# Shaping a nanobody against a FAD-binding domain

The target is the FAD-binding FR-type domain of the probable dihydroorotate dehydrogenase B (NAD(+)) electron transfer subunit from Methanocaldococcus jannaschii.

Target sequence: EKPVICRIKEIIEESPTVKTFVVDKDFDFKPGQFAMLWLPGVDEKPFGFSSKNSFSVARVGEFTKKMHELKEGDIIGVRGPYGTYFEP

Starting nanobody: QVQLVETGGGSVQAGDSLTLSCAASERIDSLLAMGWYRQVPGKEREPVAALLLFDGSTNYADSVEGRFTISRDNAKNTMYLRMSSLKPEDTAVYYCAAAKTDSSRRIRFYWGQGTQVTVSS

Backbone model:
Amino acid sequence: EKPVICRIKEIIEESPTVKTFVVDKDFDFKPGQFAMLWLPGVDEKPFGFSSKNSFSVARVGEFTKKMHELKEGDIIGVRGPYGTYFEP
Amino acid sequence: QVQLVETGGGSVQAGDSLTLSCAASERIDSLLAMGWYRQVPGKEREPVAALLLFDGSTNYADSVEGRFTISRDNAKNTMYLRMSSLKPEDTAVYYCAAAKTDSSRRIRFYWGQGTQVTVSS
Repeated sequence: EKPVICRIKEIIEESPTVKTFVVDKDFDFKPGQFAMLWLPGVDEKPFGFSSKNSFSVARVGEFTKKMHELKEGDIIGVRGPYGTYFEP
Repeated sequence: QVQLVETGGGSVQAGDSLTLSCAASERIDSLLAMGWYRQVPGKEREPVAALLLFDGSTNYADSVEGRFTISRDNAKNTMYLRMSSLKPEDTAVYYCAAAKTDSSRRIRFYWGQGTQVTVSS
């Protein structure tokens, strides 16, 4: 339940409203799983994996607007993966 | 806590469409995620489609992409799976699932009882 602390290595602008955040840690996920992304001092929200080390974030509200303000070198937390393997 | 009830299953012919519904016992906009899974007897339950309720993003299994659409109606506390161009391989029991954070910030998963979909040649 403790987040893994990750550094943002790269930010890719996929569109005017979508950015992909590439982090410095790999996660072994399965299709349909998600992670909780944590912004220290702000909040945490669920996002799907776009790869073993990346997350695509659409700017749709307050939390995701703050995500879009992040820069390379910034720190985020990652909890997960959650989904198929955590279900009874 | 979260109760989920699937409806809409049935027997159809290959090429037909069906829409499954999953009614939730609480507001779905308070949940982290909802999704559809399916199980063929003797095999493990596999993911079909997922919906992250925070941002509305969707994910589909490769075998159903382009044919199935997951959606929601927050006012009715209901998630849907619209299945088109059905194939005999889609025959399975379909389960609705939901994820929620508990008071200890652990992620808890809830399941419906399942609804049978049978697709004949």

The target site spans strands (F34, M36, E44 to G48, R79), loops (G32, Y82 to F86, P88) and a helix (F63, T64). Numbering runs sequentially along each chain, not by an antibody scheme. All structures and binding effects here are computed, not measured. Each candidate alters the baseline, the best nanobody so far.

## CDR1 and CDR2 around F34

Candidate 1 changes L to V at position 32 and A to E at position 33, in CDR1. L32 rests on the target's F34, M36 and P46, and A33 on F34. Is this pair favourable or unfavourable for binding?

Prediction: Strongly favourable, and both changes enter the baseline. The pose shifts, and V32 keeps F34 and P46. E33 hydrogen-bonds to the target's T84 and its backbone, and framework Y37 also bonds to T84. These bonds plausibly anchor the pose, though this candidate cannot separate the two changes.

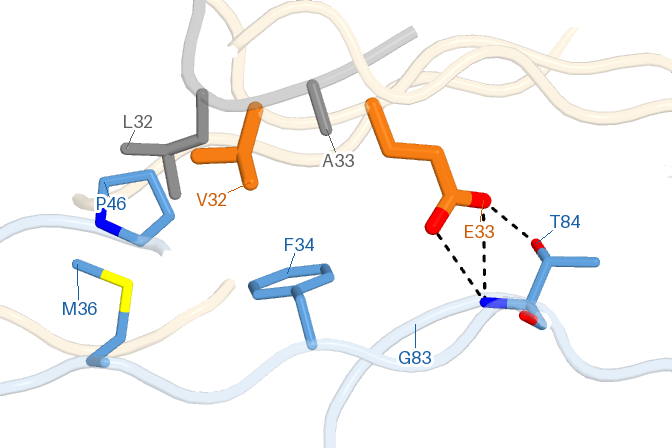
L to V at 32 and A to E at 33 near target F34, M36, P46 and T84, with old side chains gray, new ones orange and target residues blue. Throughout, dashed lines are the polar contacts of just the one model drawn; some don't hold up in repeat predictions, and the text doesn't count them.

Candidate 2 changes F to G at position 54 in CDR2, where the ring lies against the target's F34, P46, F47 and G48. Is this likely to make the binder stickier?

Prediction: No, likely far less sticky. The modelled complex has no reliable arrangement. Glycine probably leaves a nonpolar patch uncovered and loosens the loop.

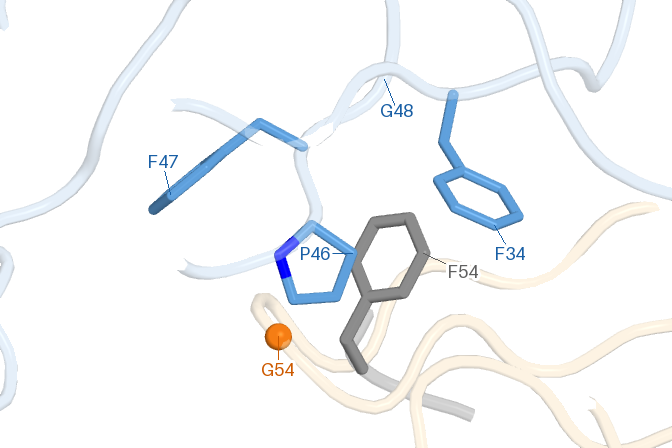
F to G at 54, beside target F34, P46, F47 and G48.

## CDR3 near M36

Candidate 3 changes I to R at position 107, which contacts the target's F34, M36 and Y82. In which direction does this push binding?

Prediction: Sharply downward, with the nanobody's placement left uncertain. A long, charged side chain probably suits these aromatic and sulfur-containing neighbours less well than compact isoleucine.

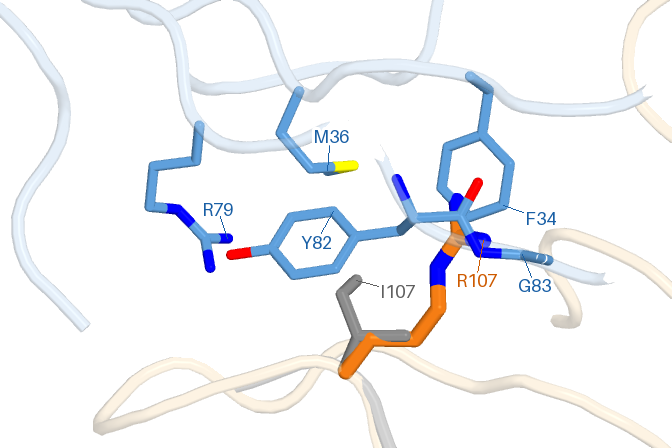
I to R at 107, overlaid on the baseline pose near target F34, M36, R79 and Y82.

Candidate 4 changes T to L at position 101, which only grazes the target's M36. Which is expected to bind more tightly, candidate or baseline?

Prediction: The candidate, which becomes the baseline. L101 brushes the target's M36, E44 and R79, while binder L52 gains P46 and F47 and binder F54 loses F34 and G48. Leucine's light contacts hardly explain the gain, so the resettled packing may contribute.

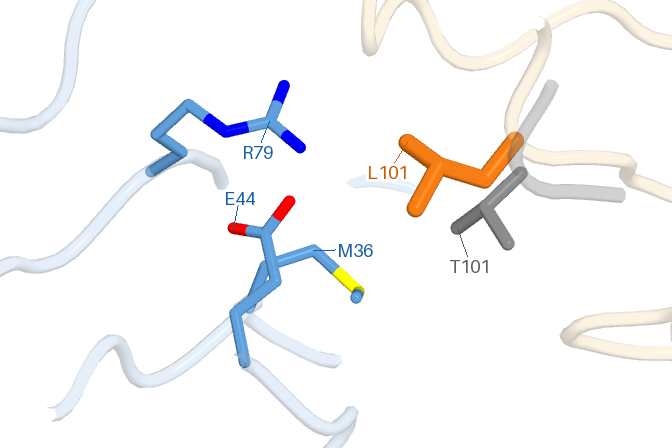
T to L at 101, near target M36, E44 and R79.

## CDR2 against P46 and F47

Candidate 5 changes L to A at position 52 and F to W at position 54. L52 covers the target's F34, P46 and F47, while F54 meets K45, P46, F47 and T64. How would the pair change the interaction?

Prediction: It would weaken it greatly, leaving no dependable pose. Alanine may open a gap, tryptophan may crowd its neighbours, or both.

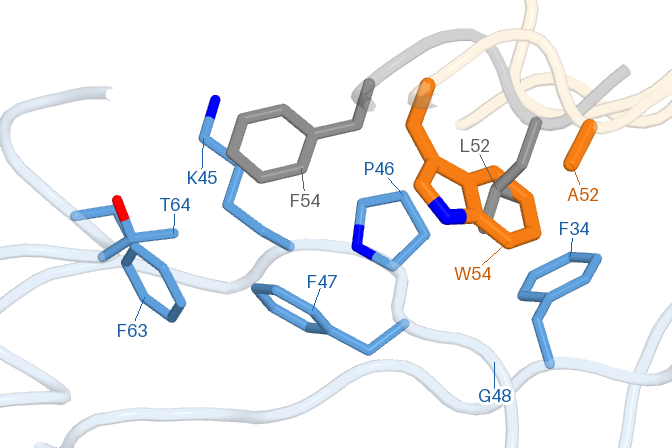
L to A at 52 and F to W at 54, near target F34, P46, F47 and T64.

Candidate 6 changes the same two packing residues, L to G at position 52 and F to W at position 54. Is this favourable or unfavourable for binding?

Prediction: Strongly unfavourable. G52 makes no lasting contact, and W54 lies on the target's F34, P46 and F47 without reaching K45 or T64. The bigger ring apparently cannot stand in for two side chains, though neither change is tested alone.

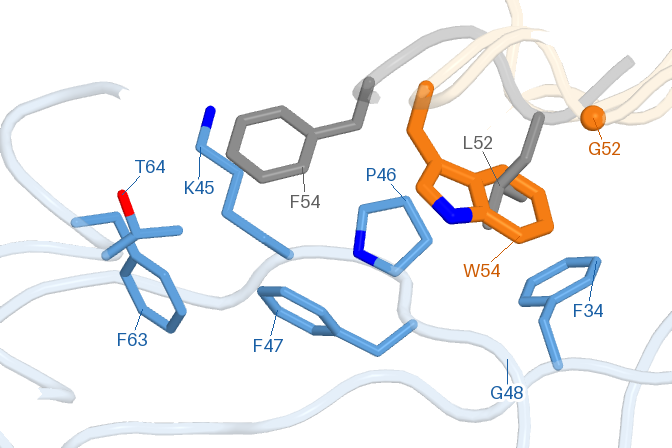
L to G at 52 and F to W at 54, near target F34, K45, P46, F47 and T64.

Candidate 7 changes only L to W at position 52, against the target's F34, P46 and F47. Is this likely to make the binder stickier?

Prediction: No, likely much less sticky, and no trustworthy pose emerges. Tryptophan is probably too bulky. Alongside the alanine and glycine candidates, this suggests a space suited to leucine's size.

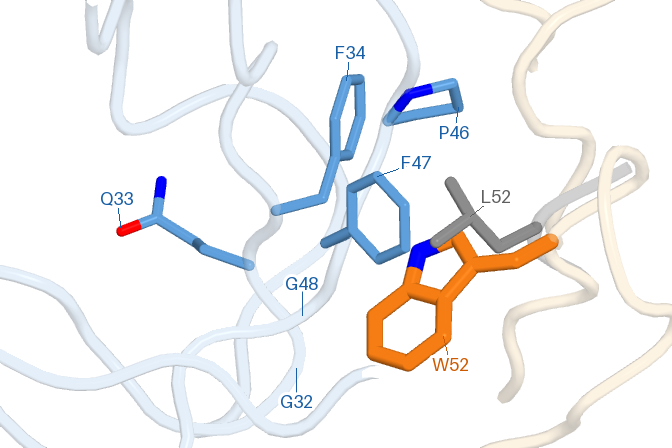
L to W at 52, beside target F34, P46 and F47.

## CDR3 beside Y82 and R79

Candidate 8 changes I to K at position 107, which in this baseline touches the target's M36 and Y82. In which direction does this push binding?

Prediction: Steeply downward, with no settled docking. As with arginine, the likely cost is placing a positive charge on a largely nonpolar surface.

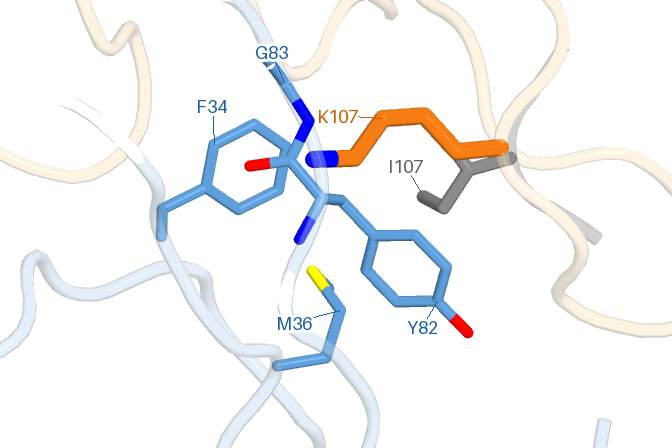
I to K at 107, overlaid on the baseline pose near target F34, M36 and Y82.

Candidate 9 changes R to V at position 105. R105 forms a salt bridge with the target's E44 and a backbone hydrogen bond to its R79, whose like charge is close. Which is expected to bind more tightly, candidate or baseline?

Prediction: The baseline, by a wide margin. The candidate cannot be placed with confidence. Valine lacks the reach and charge to engage E44, which seems to outweigh any relief from repulsion by R79.

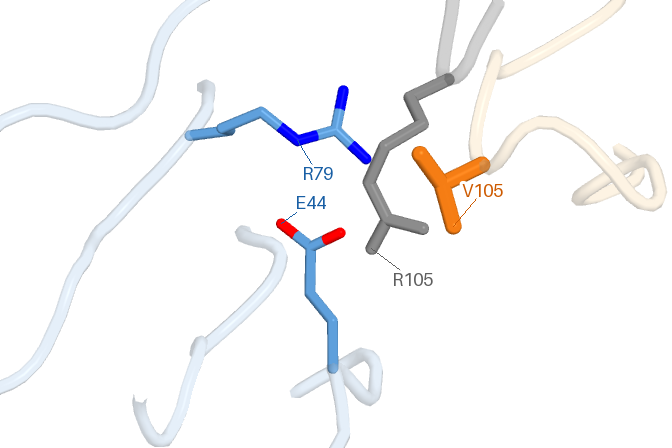
R to V at 105, near target E44 and R79.

## Around T84, E44 and F47

Candidate 10 changes E back to A at position 33. E33 touches the target's F34 and hydrogen-bonds to T84 and its backbone. How would this change the interaction?

Prediction: It would weaken it greatly. A33 keeps F34, but the bonds to T84 disappear, including the one from binder Y37. A new bond from binder N59 to the target's G32 backbone does not compensate. This isolates the glutamate's value, which probably lies in organising the contacts around T84.

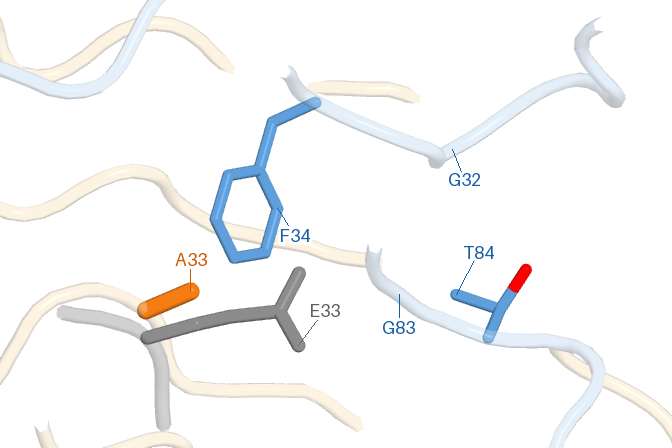
E to A at 33, beside target G32, F34, G83 and T84.

Candidate 11 changes L to K at position 101, which lightly touches the target's M36, E44 and R79. Is this favourable or unfavourable for binding?

Prediction: Strongly unfavourable, despite a new salt bridge to E44. K101 also sits near the target's positive R79, so repulsion and the cost of shedding water may exceed what the bridge returns.

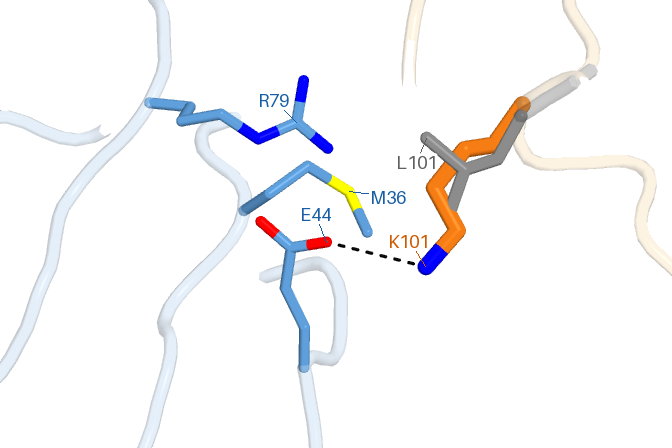
L to K at 101, near target M36, E44 and R79.

Candidate 12 changes D to T at position 55, a CDR2 residue with no persistent target contact. Is this likely to make the binder stickier?

Prediction: Yes, likely stickier, and the change joins the baseline. T55 settles against the target's F47. An uncharged side chain with a methyl group plausibly suits that ring better than a carboxylate.

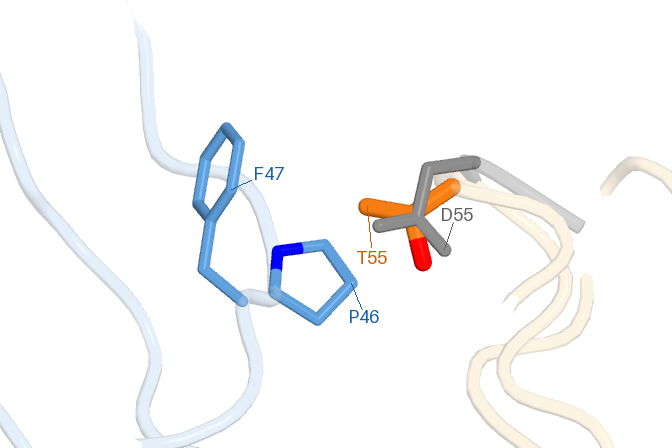
D to T at 55, beside target P46 and F47.

## CDR3 and neighbouring surfaces

Candidate 13 changes R to F at position 105 and R to G at position 106. R105 pairs with the target's E44 and bonds through its backbone to R79, while R106 has no stable contact. In which direction does the pair push binding?

Prediction: Far downward. F105 keeps the backbone bond and leans on R79 but loses E44, and G106 skims the target's E1 and R79. Losing E44 fits the valine result, although glycine's flexibility may also hurt.

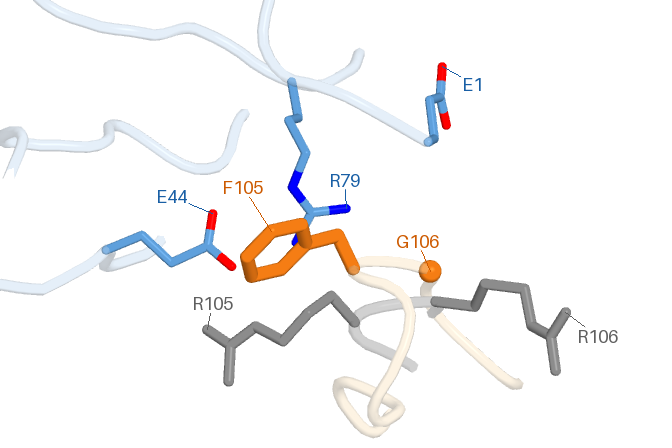
R to F at 105 and R to G at 106, near target E1, E44 and R79.

Candidate 14 changes L to Y at position 101, in loose contact with the target's M36, E44 and R79. Which is expected to bind more tightly, candidate or baseline?

Prediction: The baseline, by far. Y101 presses on M36 and E44 and hydrogen-bonds to E44, so the contacts do not explain the loss. Both tyrosine and lysine engage E44, and may disturb its pairing with binder R105.

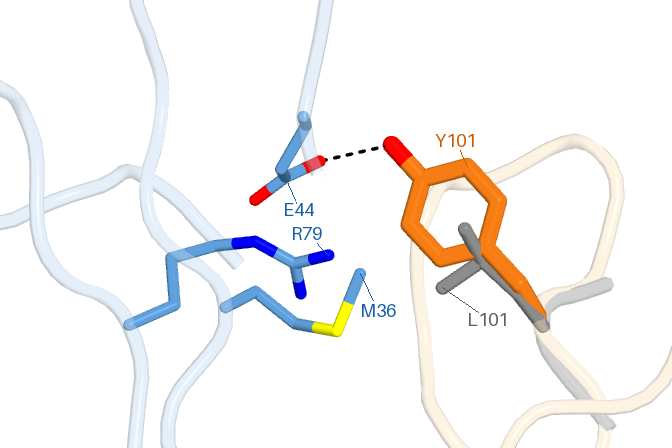
L to Y at 101, near target M36, E44 and R79.

Candidate 15 changes only R to H at position 106, which makes no regular contact with the target. How would this change the interaction?

Prediction: It likely wouldn't change it, so the baseline keeps arginine. H106 merely brushes the target's E1, suggesting a peripheral position.

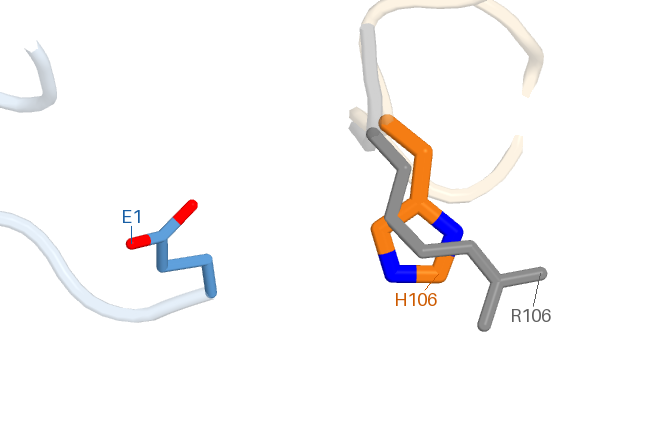
R to H at 106, near target E1.

Candidate 16 changes S to T at position 57 in CDR2 and A to L at position 99 in CDR3. Neither old residue holds a contact in this baseline. Is the pair favourable or unfavourable for binding?

Prediction: Favourable, and both changes are kept. L99 reaches the target's F34, T57 stays clear of the target, and binder F109 loses the target's G83. Extra nonpolar cover for F34 is a plausible cause, but neither change is isolated.

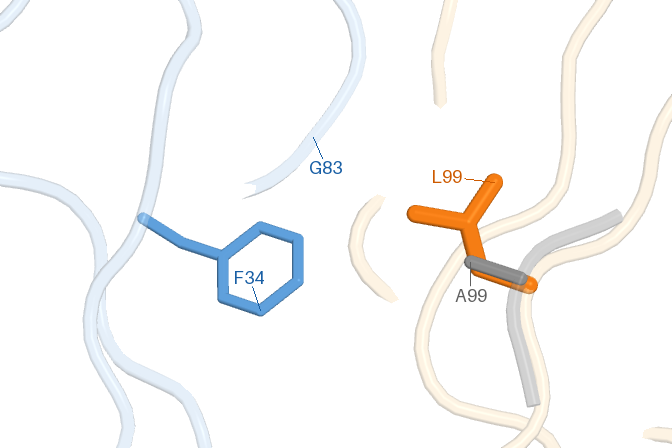
A to L at 99, beside target F34 and G83.

## What this target wants

Candidate 16 is the best design overall, carrying V32, E33, T55, T57, L99 and L101. It has a confidently modelled interface and is predicted to bind far better than the starting nanobody.

Final sequence: QVQLVETGGGSVQAGDSLTLSCAASERIDSLVEMGWYRQVPGKEREPVAALLLFTGTTNYADSVEGRFTISRDNAKNTMYLRMSSLKPEDTAVYYCAALKLDSSRRIRFYWGQGTQVTVSS

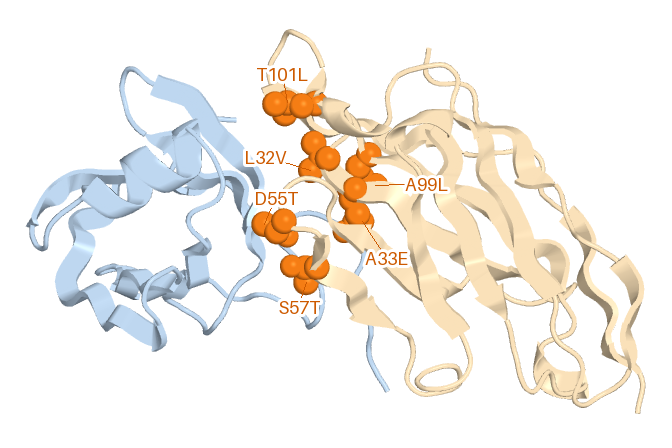
The final complex, with the target pale blue, the binder pale orange and side chains that differ from the start as orange spheres.

The predictions favour well-fitted nonpolar cover for the target's F34, P46, F47 and Y82, supplied by binder V32, L52, F54, L99 and I107. Leucine at 52, phenylalanine at 54 and isoleucine at 107 outperform every replacement tried, and uncharged threonine at 55 extends the contact with F47.

They also favour two polar anchors. Binder E33, supported by Y37, hydrogen-bonds to the target's T84. Binder R105 lies against the target's E44 and bonds through its backbone to R79, although its earlier salt bridge is not evident in the final model. Nearby, position 101 does best with leucine, while 106 tolerates histidine.

The changes to avoid, by these predictions, are stripping side chains from the CDR2 patch, forcing tryptophan into it, putting positive charge at 107, and replacing either anchor with a nonpolar residue. Lysine and tyrosine at 101 also fare poorly, even though each adds a bond to the target's E44.